# Reshaping an antibody against a YozE domain

The starting design was an antibody Fv, a pair of variable domains, modelled against a bacterial YozE SAM-like domain-containing protein. It rested its heavy-chain loops on a highly charged, mostly helical surface.

Target: MNFYEWMIGKYYGKDTPRGDLAGDMKHEEEGFPKDGDRQRILDYLDGMFACDECIALFKRCWRDYEKAVPDEGK

Starting design: VH: EVQLVESGGGLVQPGGSLRLSCAASGFSLSYYDTHWVRQAPGKGLEWVAYINSDGDDTSYADSVKGRFTISADTSKNTAYLQMNSLRAEDTAVYYCARENDLSIIEPTIEYWGQGTLVTVSS VL: DIQMTQSPSSLSASVGDRVTITCRASQSVSSDVAWYQQKPGKAPKLLIYSASRLASGVPSRFSGSRSGTDFTLTISSLQPEDFATYYCQQDSSTPLTFGQGTKVEIK

The two are predicted to dock like this:
């Protein structure tokens, strides 16, 4: 399970900052690097002019993803 | 200024319950993960619990699992630790703590409250 | 659970000495180790994160290093204000775990 699938499955539709991030990811139909590693997604968010707080939230979500879905589950 | 202020500590009998509060100011709990860390008198630090900024992922030390519950109320900018079935070995100063600034990629515990003393004794 | 085995449990040193404290993780934690200083009656203070990165406002005499699962905190020239207890801590996986602490006494 990659980060995109995990994030969408867990947070899409929630009225929270993480839910907002998941919604933004889903609405980026063609552009979001769904198979990207952490750095590629960070580079994408930077190119989209995401705010510092949004980028930091992604970093926390990625940490939670790595705990919940070890390398065998990417 | 980032501040964390714990409250709710006190003397309680074994088997009792206590609820600790961690009032946050200078930042929003909706963007930061929160930890509880305790220290028994004259002993080392022990991590107790974690809640993520969304409030939906929690983790507990094995020593407290099933007895303690971490929660947060973002409308009050306050985190809580509900402690049930207290034991003498739960006697400690309890710190709430926040992770470092969001501009730092690698999260680590940086900001600590003053601590609140919980004494579990007959 | 990951155990962090810290040594020594205490040491005595003179002002100006080089002090080294070590911590061994029971399994790989990558570089996800922090070092804390704690003085009596005070909350811990972050010194080092990510094994070797100096936290803001921490004097440059403090440094950290990693070799595999072995982690080292070094004070290059011990100062009177460095009298404290030091803890390593892994934040690679929950439960987060601390070393037992090293009490540094100035003699």
């Amino acid at each position: 399970m990659n980060f995109y699938e995990w994030m969408i499955g867990k947070y899409y539709g929630k009225d929270t900052p993480r839910g907002d991030l998941a919604g933004d990811m889903k609405h980026e139909e063609e552009g979001f690097p769904k198979d990207g590693d952490r750095q590629r997604i960070l580079d994408y968010l930077d190119g989209m002019f995401a705010c510092d707080e949004c980028i930091a939230l992604f970093k926390r979500c990625w940490r939670d993803y790595e705990k919940a879905v070890p390398d065998e589950g990417k | 200024e980032v501040q964390l202020v714990e409250s709710g500590g006190g003397l309680v009998q074994p088997g009792g319950s206590l609820r600790l509060s961690c009032a946050a100011s200078g930042f929003s709990l909706s963007y930061y993960d929160t930890h509880w860390v305790r220290q028994a008198p004259g002993k080392g630090l022990e991590w107790v619990a974690y809640i993520n900024s969304d409030g939906d992922d929690t983790s507990y030390a094995d020593s407290v699992k099933g007895r303690f519950t971490i929660s947060a109320d973002t409308s009050k900018n306050t985190a809580y630790l509900q402690m049930n079935s207290l034991r003498a070995e739960d006697t400690a100063v309890y710190y709430c703590a926040r992770e470092n600034d969001l501009s730092i990629i690698e999260p680590t515990i940086e900001y600590w409250g003053q601590g609140t003393l919980v004494t579990v004794s007959s | 659970d990951i155990q962090m085995t810290q040594s020594p449990s205490s040491l005595s040193a003179s002002v100006g000495d080089r002090v080294t404290i070590t911590c061994r993780a029971s399994q790989s934690v990558s570089s996800d180790v922090a070092w804390y200083q704690q003085k009596p009656g005070k909350a811990p203070k972050l010194l080092i994160y990510s094994a070797s990165r100096l936290a803001s406002g921490v004097p440059s005499r403090f440094s950290g290093s990693r070799s595999g699962t072995d982690f080292t905190l070094t004070i290059s020239s011990l100062q009177p204000e460095d009298f404290a207890t030091y803890y390593c801590q892994q934040d690679s996986s929950t439960p987060l775990t601390f070393g037992q602490g090293t009490k540094v006494e100035i003699k």

Numbering runs sequentially along each chain, and residues without a chain label belong to the target. CDR-H2 lay against Y11, D64 and the loop carrying K14 and T16. Heavy-chain D33 and heavy-chain E99 faced an arginine cluster of R18, R60 and R63, while CDR-H3 stretched along the helix from E53 to R63.

None of these antibodies was made or assayed, so all structures and binding effects are predictions.

## Step 1: heavy-chain E99→D and S103→A

The glutamate formed salt bridges with R60 and R63, and the serine grazed K59. Predicted binding was essentially unchanged, and the starting design remained the parent sequence. The shorter aspartate bridged only to R60, while the alanine brushed D52, suggesting that this position's link to R63 was dispensable.

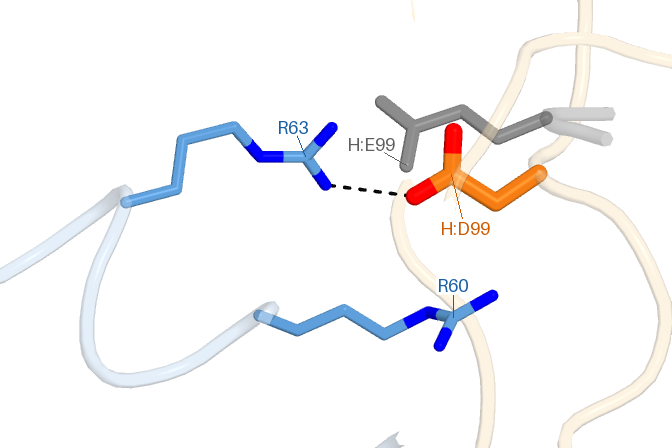
Heavy-chain E99→D beside R60 and R63, with the old side chain gray, the new one orange and target residues blue. Here and below, any dashes link polar atoms that lie close in one sampled model; the discussion ignores those that don't recur across predictions.

## Step 2: heavy-chain S53→W and D56→N

The serine hydrogen-bonded to R18. The aspartate lay against Y11, hydrogen-bonded to it and paired with K14. The mutations brought a predicted loss, and the variant could not be placed reliably. Tryptophan may have crowded the site, or the lost charge may have mattered.

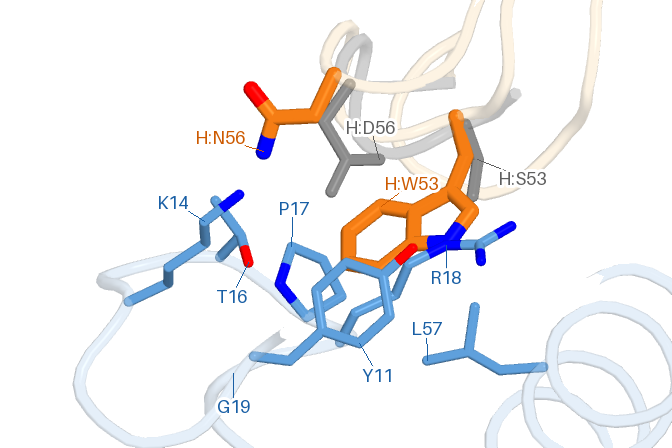
Heavy-chain S53→W and D56→N laid onto the parent's pose, near Y11, K14 and R18.

## Step 3: heavy-chain S53→G and D54→M

Next to the serine that bonded to R18, this aspartate touched Y11, T16 and R18, with a hydrogen bond to T16 and a salt bridge to K14. A predicted loss followed. No dependable structure emerged, but neither replacement has a side chain suited to those polar bonds, which is a plausible cause.

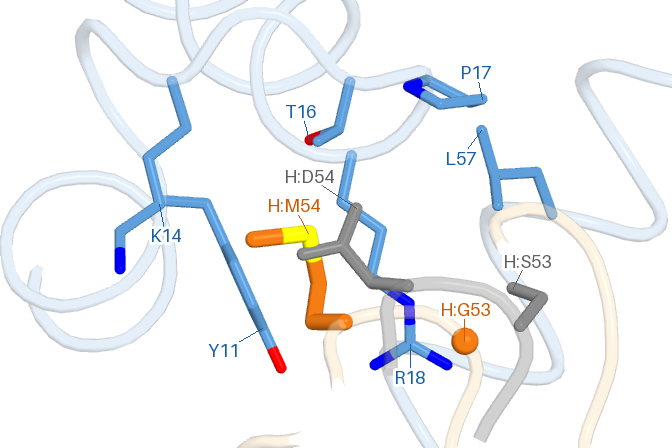
Heavy-chain S53→G and D54→M with Y11, K14, T16 and R18.

## Step 4: heavy-chain D56→M and I105→Y

The aspartate engaged Y11 and K14, while the isoleucine leaned on K59. The result was a predicted loss with an uncertain pose. Either the missing polar contacts or the bulkier ring in CDR-H3 could have been responsible.

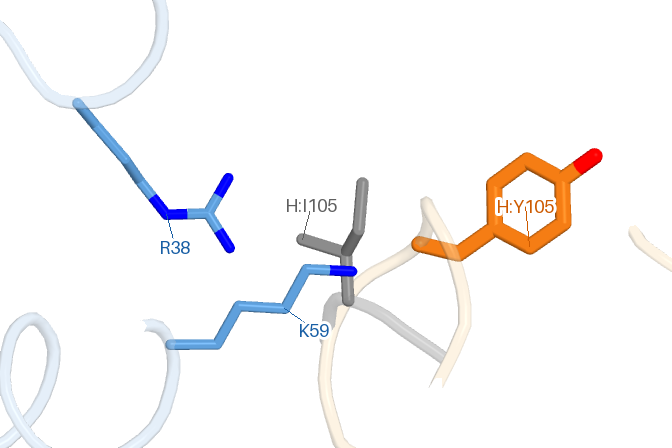
Heavy-chain I105→Y near R38 and K59.

## Step 5: heavy-chain D54→N and light-chain S92→Y

The aspartate bonded to K14 and T16 in the target's loop, whereas the serine had no lasting contact. This pair gave a predicted gain and became the parent sequence.

Asparagine gave up the K14 salt bridge but kept the T16 hydrogen bond and the packing against Y11, T16 and R18. The tyrosine found no steady partner. Elsewhere, heavy-chain Y50 settled against R63, heavy-chain D56 against K10 and heavy-chain I105 against D52, while heavy-chain D33 no longer sat close to the like-charged D64. Removing a charge from an acidic loop may have eased the fit, though neither mutation was tried alone.

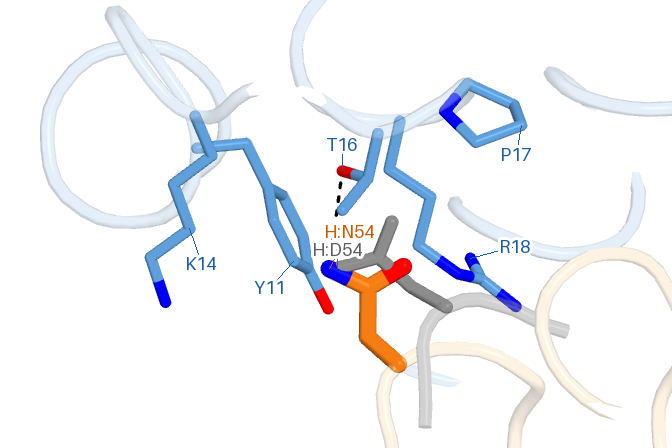
Heavy-chain D54→N among Y11, K14, T16 and R18.

## Step 6: heavy-chain N52→Y and S59→R

The asparagine hydrogen-bonded to Y11 and D64 and rested against R18, and the serine touched K67. Replacing them produced a predicted loss, with no trustworthy pose. Tyrosine may have been too large for the asparagine's niche, and arginine may have been repelled by K67.

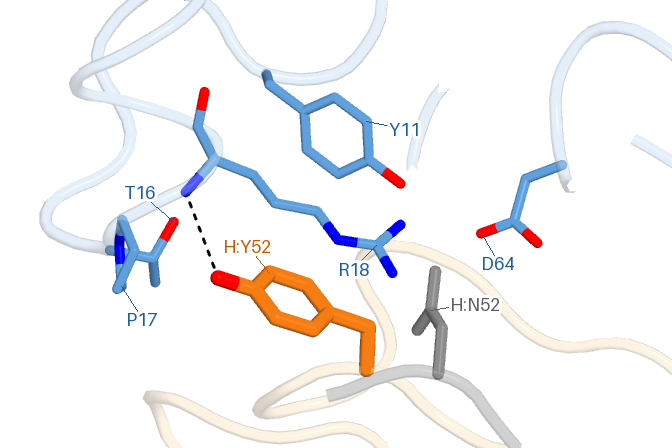
Heavy-chain N52→Y with Y11, R18 and D64.

## Step 7: heavy-chain Y31→P and N100→S

In the parent sequence, the tyrosine lay on P17 and the asparagine hydrogen-bonded to R60. The outcome was a predicted loss, and the new contacts could not be established. Proline might have distorted CDR-H1, or serine might have fallen short of R60.

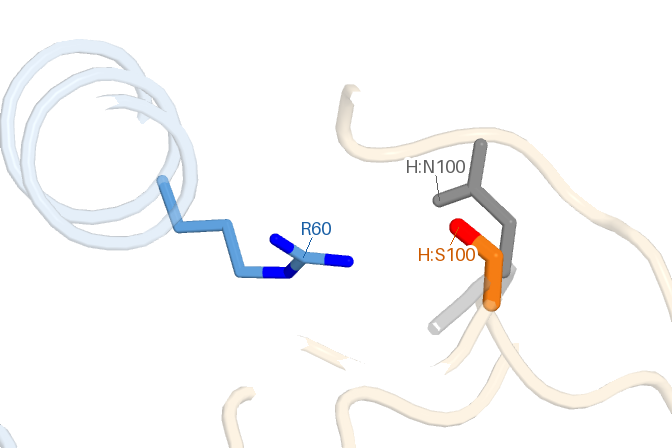
Heavy-chain N100→S beside R60.

## Step 8: heavy-chain I104→V and E106→T

The isoleucine only skimmed A56 and R60, while the glutamate lay against K59 in a salt bridge. The predicted gain was large, and both mutations were carried forward.

Valine lightly touched D52 and A56, and threonine hydrogen-bonded to K59. Heavy-chain P107 reached A56, and light-chain D32 formed salt bridges with R38 and K59. In exchange, CDR-H3 shed some contacts with R60 and some packing against K59. One reading is that the smaller side chains let the loop reseat, and that removing the glutamate freed K59 for the light chain.

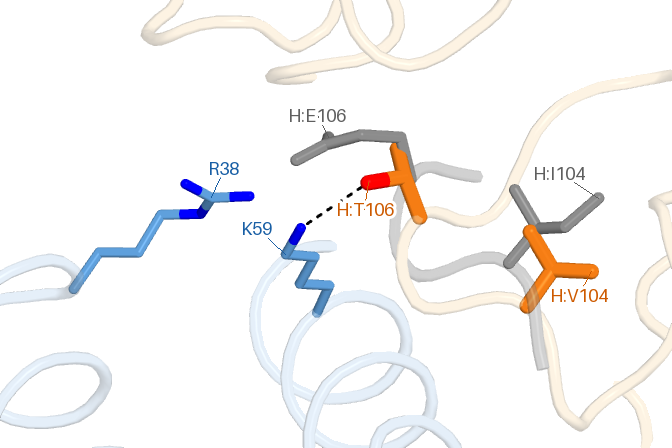
Heavy-chain I104→V and E106→T with R38 and K59.

## Step 9: heavy-chain I105→L and light-chain D91→S

The isoleucine now nestled against D52 and I55, its backbone hydrogen-bonded to K59. The aspartate just reached R63. This step caused a large predicted loss. Leucine kept the packing but lost the backbone bond, and serine had no stable contact. Isoleucine's branching near the backbone may have helped shape the loop, and the aspartate may have helped offset the target's positive charge.

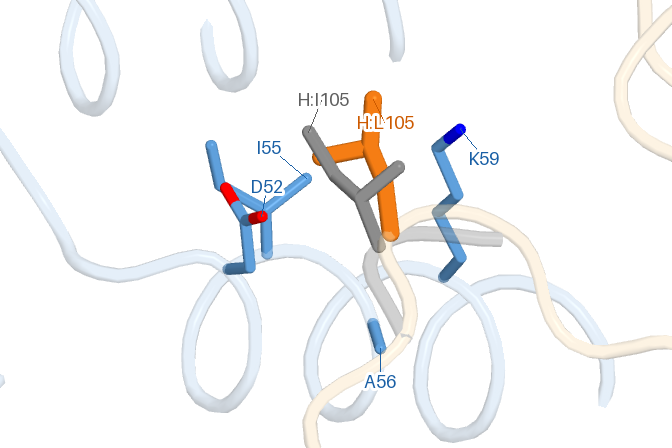
Heavy-chain I105→L against D52, I55, A56 and K59.

## Step 10: heavy-chain N52→S and I105→F

The asparagine linked Y11 and D64, and the isoleucine held on to D52, I55 and K59. A large predicted loss resulted, leaving the pose unresolved. Serine was perhaps too short to span the asparagine's partners, and phenylalanine perhaps too bulky for its spot on the helix.

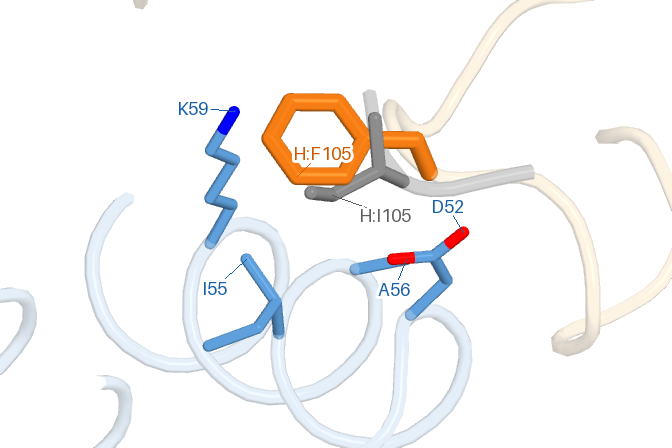
Heavy-chain I105→F with D52, I55, A56 and K59.

## Step 11: heavy-chain N52→D and P107→L

The asparagine bonded to Y11 and D64, while the proline sat against A56, K59 and R60. The predicted loss was large, and the complex could not be modelled with confidence. Aspartate would put a negative charge beside D64, and losing proline may have loosened CDR-H3.

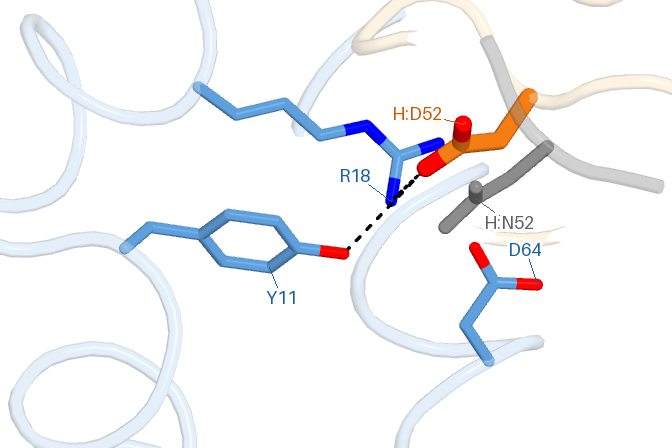
Heavy-chain N52→D near Y11, R18 and D64.

## Step 12: heavy-chain D57→N and light-chain S93→L

The aspartate paired with K10 but also pressed against the like-charged D64. The serine grazed E66. Together the mutations gave a predicted loss.

Asparagine stayed against D64 without the repulsion or the salt bridge, and leucine contacted E66. Heavy-chain N100 regained hydrogen bonding to R60, but K67 lost its bond to the backbone of heavy-chain T58 and came near the like-charged heavy-chain K65. The costs at K10 and K67 may have outweighed the benefits.

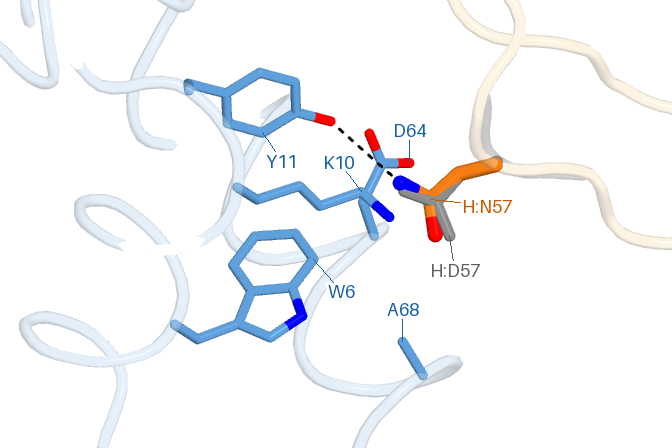
Heavy-chain D57→N among K10, Y11 and D64.

## Step 13: heavy-chain Y31→L and light-chain L96→F

The tyrosine rested on P17, and the light-chain leucine had no consistent contact. A predicted gain made this variant the parent sequence. The new heavy-chain leucine still covered P17, phenylalanine reached R63, and heavy-chain N54 renewed its packing against R18. Aromatic rings pack well against arginine, which could explain the gain, although the mutations were not separated.

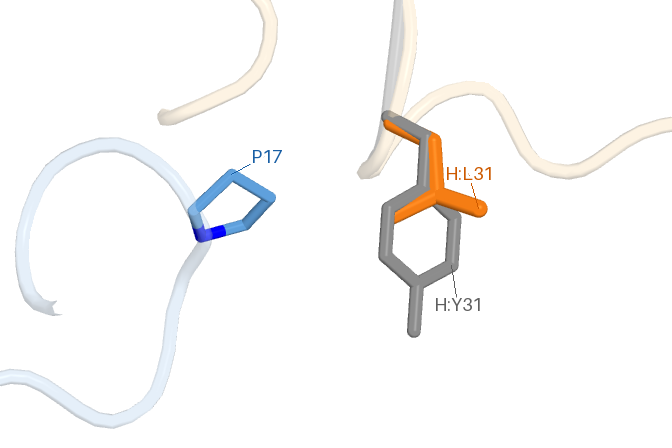
Heavy-chain Y31→L beside P17.

## Step 14: heavy-chain Y50→W and S103→G

The tyrosine lay along R63 and hydrogen-bonded to D64, while the serine brushed D52 and E53. The variant showed a large predicted loss and no settled pose. Tryptophan lacks the hydroxyl that probably served D64, and glycine may have made CDR-H3 too flexible.

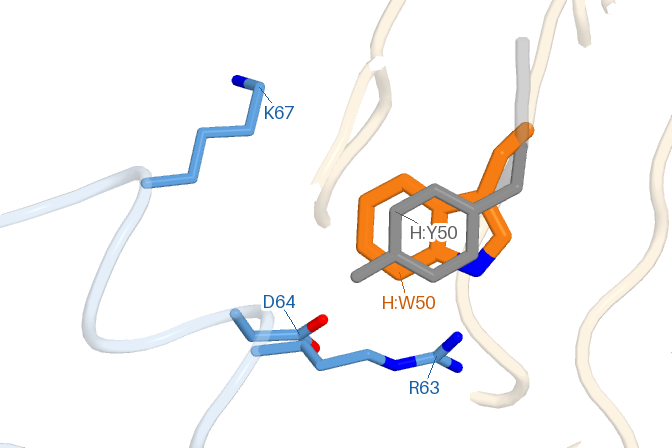
Heavy-chain Y50→W with R63, D64 and K67.

## Step 15: heavy-chain D33→F and Y50→S

The aspartate formed salt bridges with R18 and R63, and the tyrosine engaged R63 and D64. Changing both led to a large predicted loss. The geometry was uncertain, but stripping an acid and a packing partner from the arginine cluster is a likely explanation.

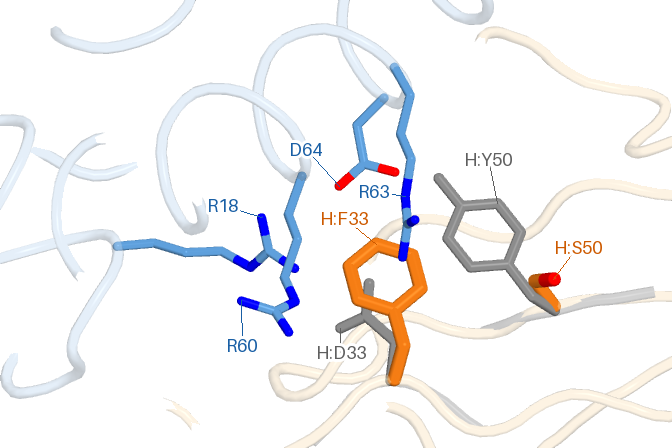
Heavy-chain D33→F and Y50→S laid onto the parent's pose, near R18, R60, R63 and D64.

## The best design

The variant from step 13 was best overall, with a large predicted gain over the start and a confidently modelled interface. It carried heavy-chain Y31→L, D54→N, I104→V and E106→T, plus light-chain S92→Y and L96→F. In this model, light-chain Y92 lay against R38 and light-chain S93 hydrogen-bonded to E66.

Final design: VH: EVQLVESGGGLVQPGGSLRLSCAASGFSLSLYDTHWVRQAPGKGLEWVAYINSNGDDTSYADSVKGRFTISADTSKNTAYLQMNSLRAEDTAVYYCARENDLSVITPTIEYWGQGTLVTVSS VL: DIQMTQSPSSLSASVGDRVTITCRASQSVSSDVAWYQQKPGKAPKLLIYSASRLASGVPSRFSGSRSGTDFTLTISSLQPEDFATYYCQQDYSTPFTFGQGTKVEIK

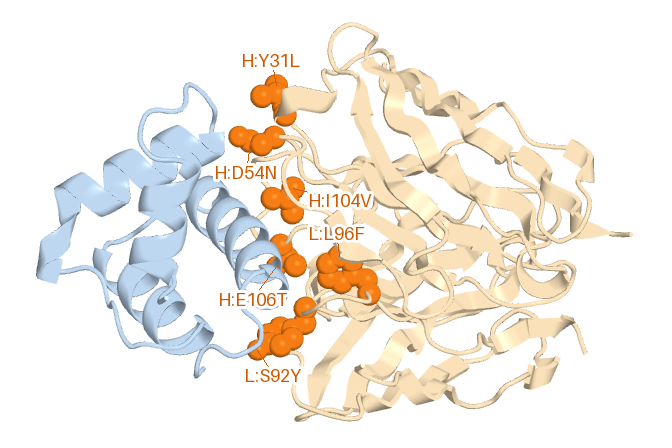
The whole final complex, with the target pale blue, the antibody pale orange and the side chains changed from the start as orange spheres.

## What this target wants

The predictions favor acids facing the target's basic residues: heavy-chain D33 at R18 and R63, heavy-chain E99 (or aspartate) at R60, heavy-chain D57 at K10 and light-chain D32 at R38. Not every salt bridge was needed, however. Neutral hydrogen-bonding residues served well as heavy-chain N54, by T16, and heavy-chain T106, by K59.

Around Y11 and D64, the predictions favor keeping the polar network of heavy-chain Y50, N52 and D56. For packing, they favor heavy-chain I105 and P107 along the helix, leucine at heavy-chain position 31 over P17, and light-chain aromatics at positions 92 and 96 against R38 and R63.

Because mutations came in pairs, these preferences remain inferences. The changes to avoid appear to be bulky or nonpolar replacements in CDR-H2, removal of acids from the arginine cluster, and substitutions at heavy-chain Y50, N52 or I105, where every variant tried came with a predicted loss.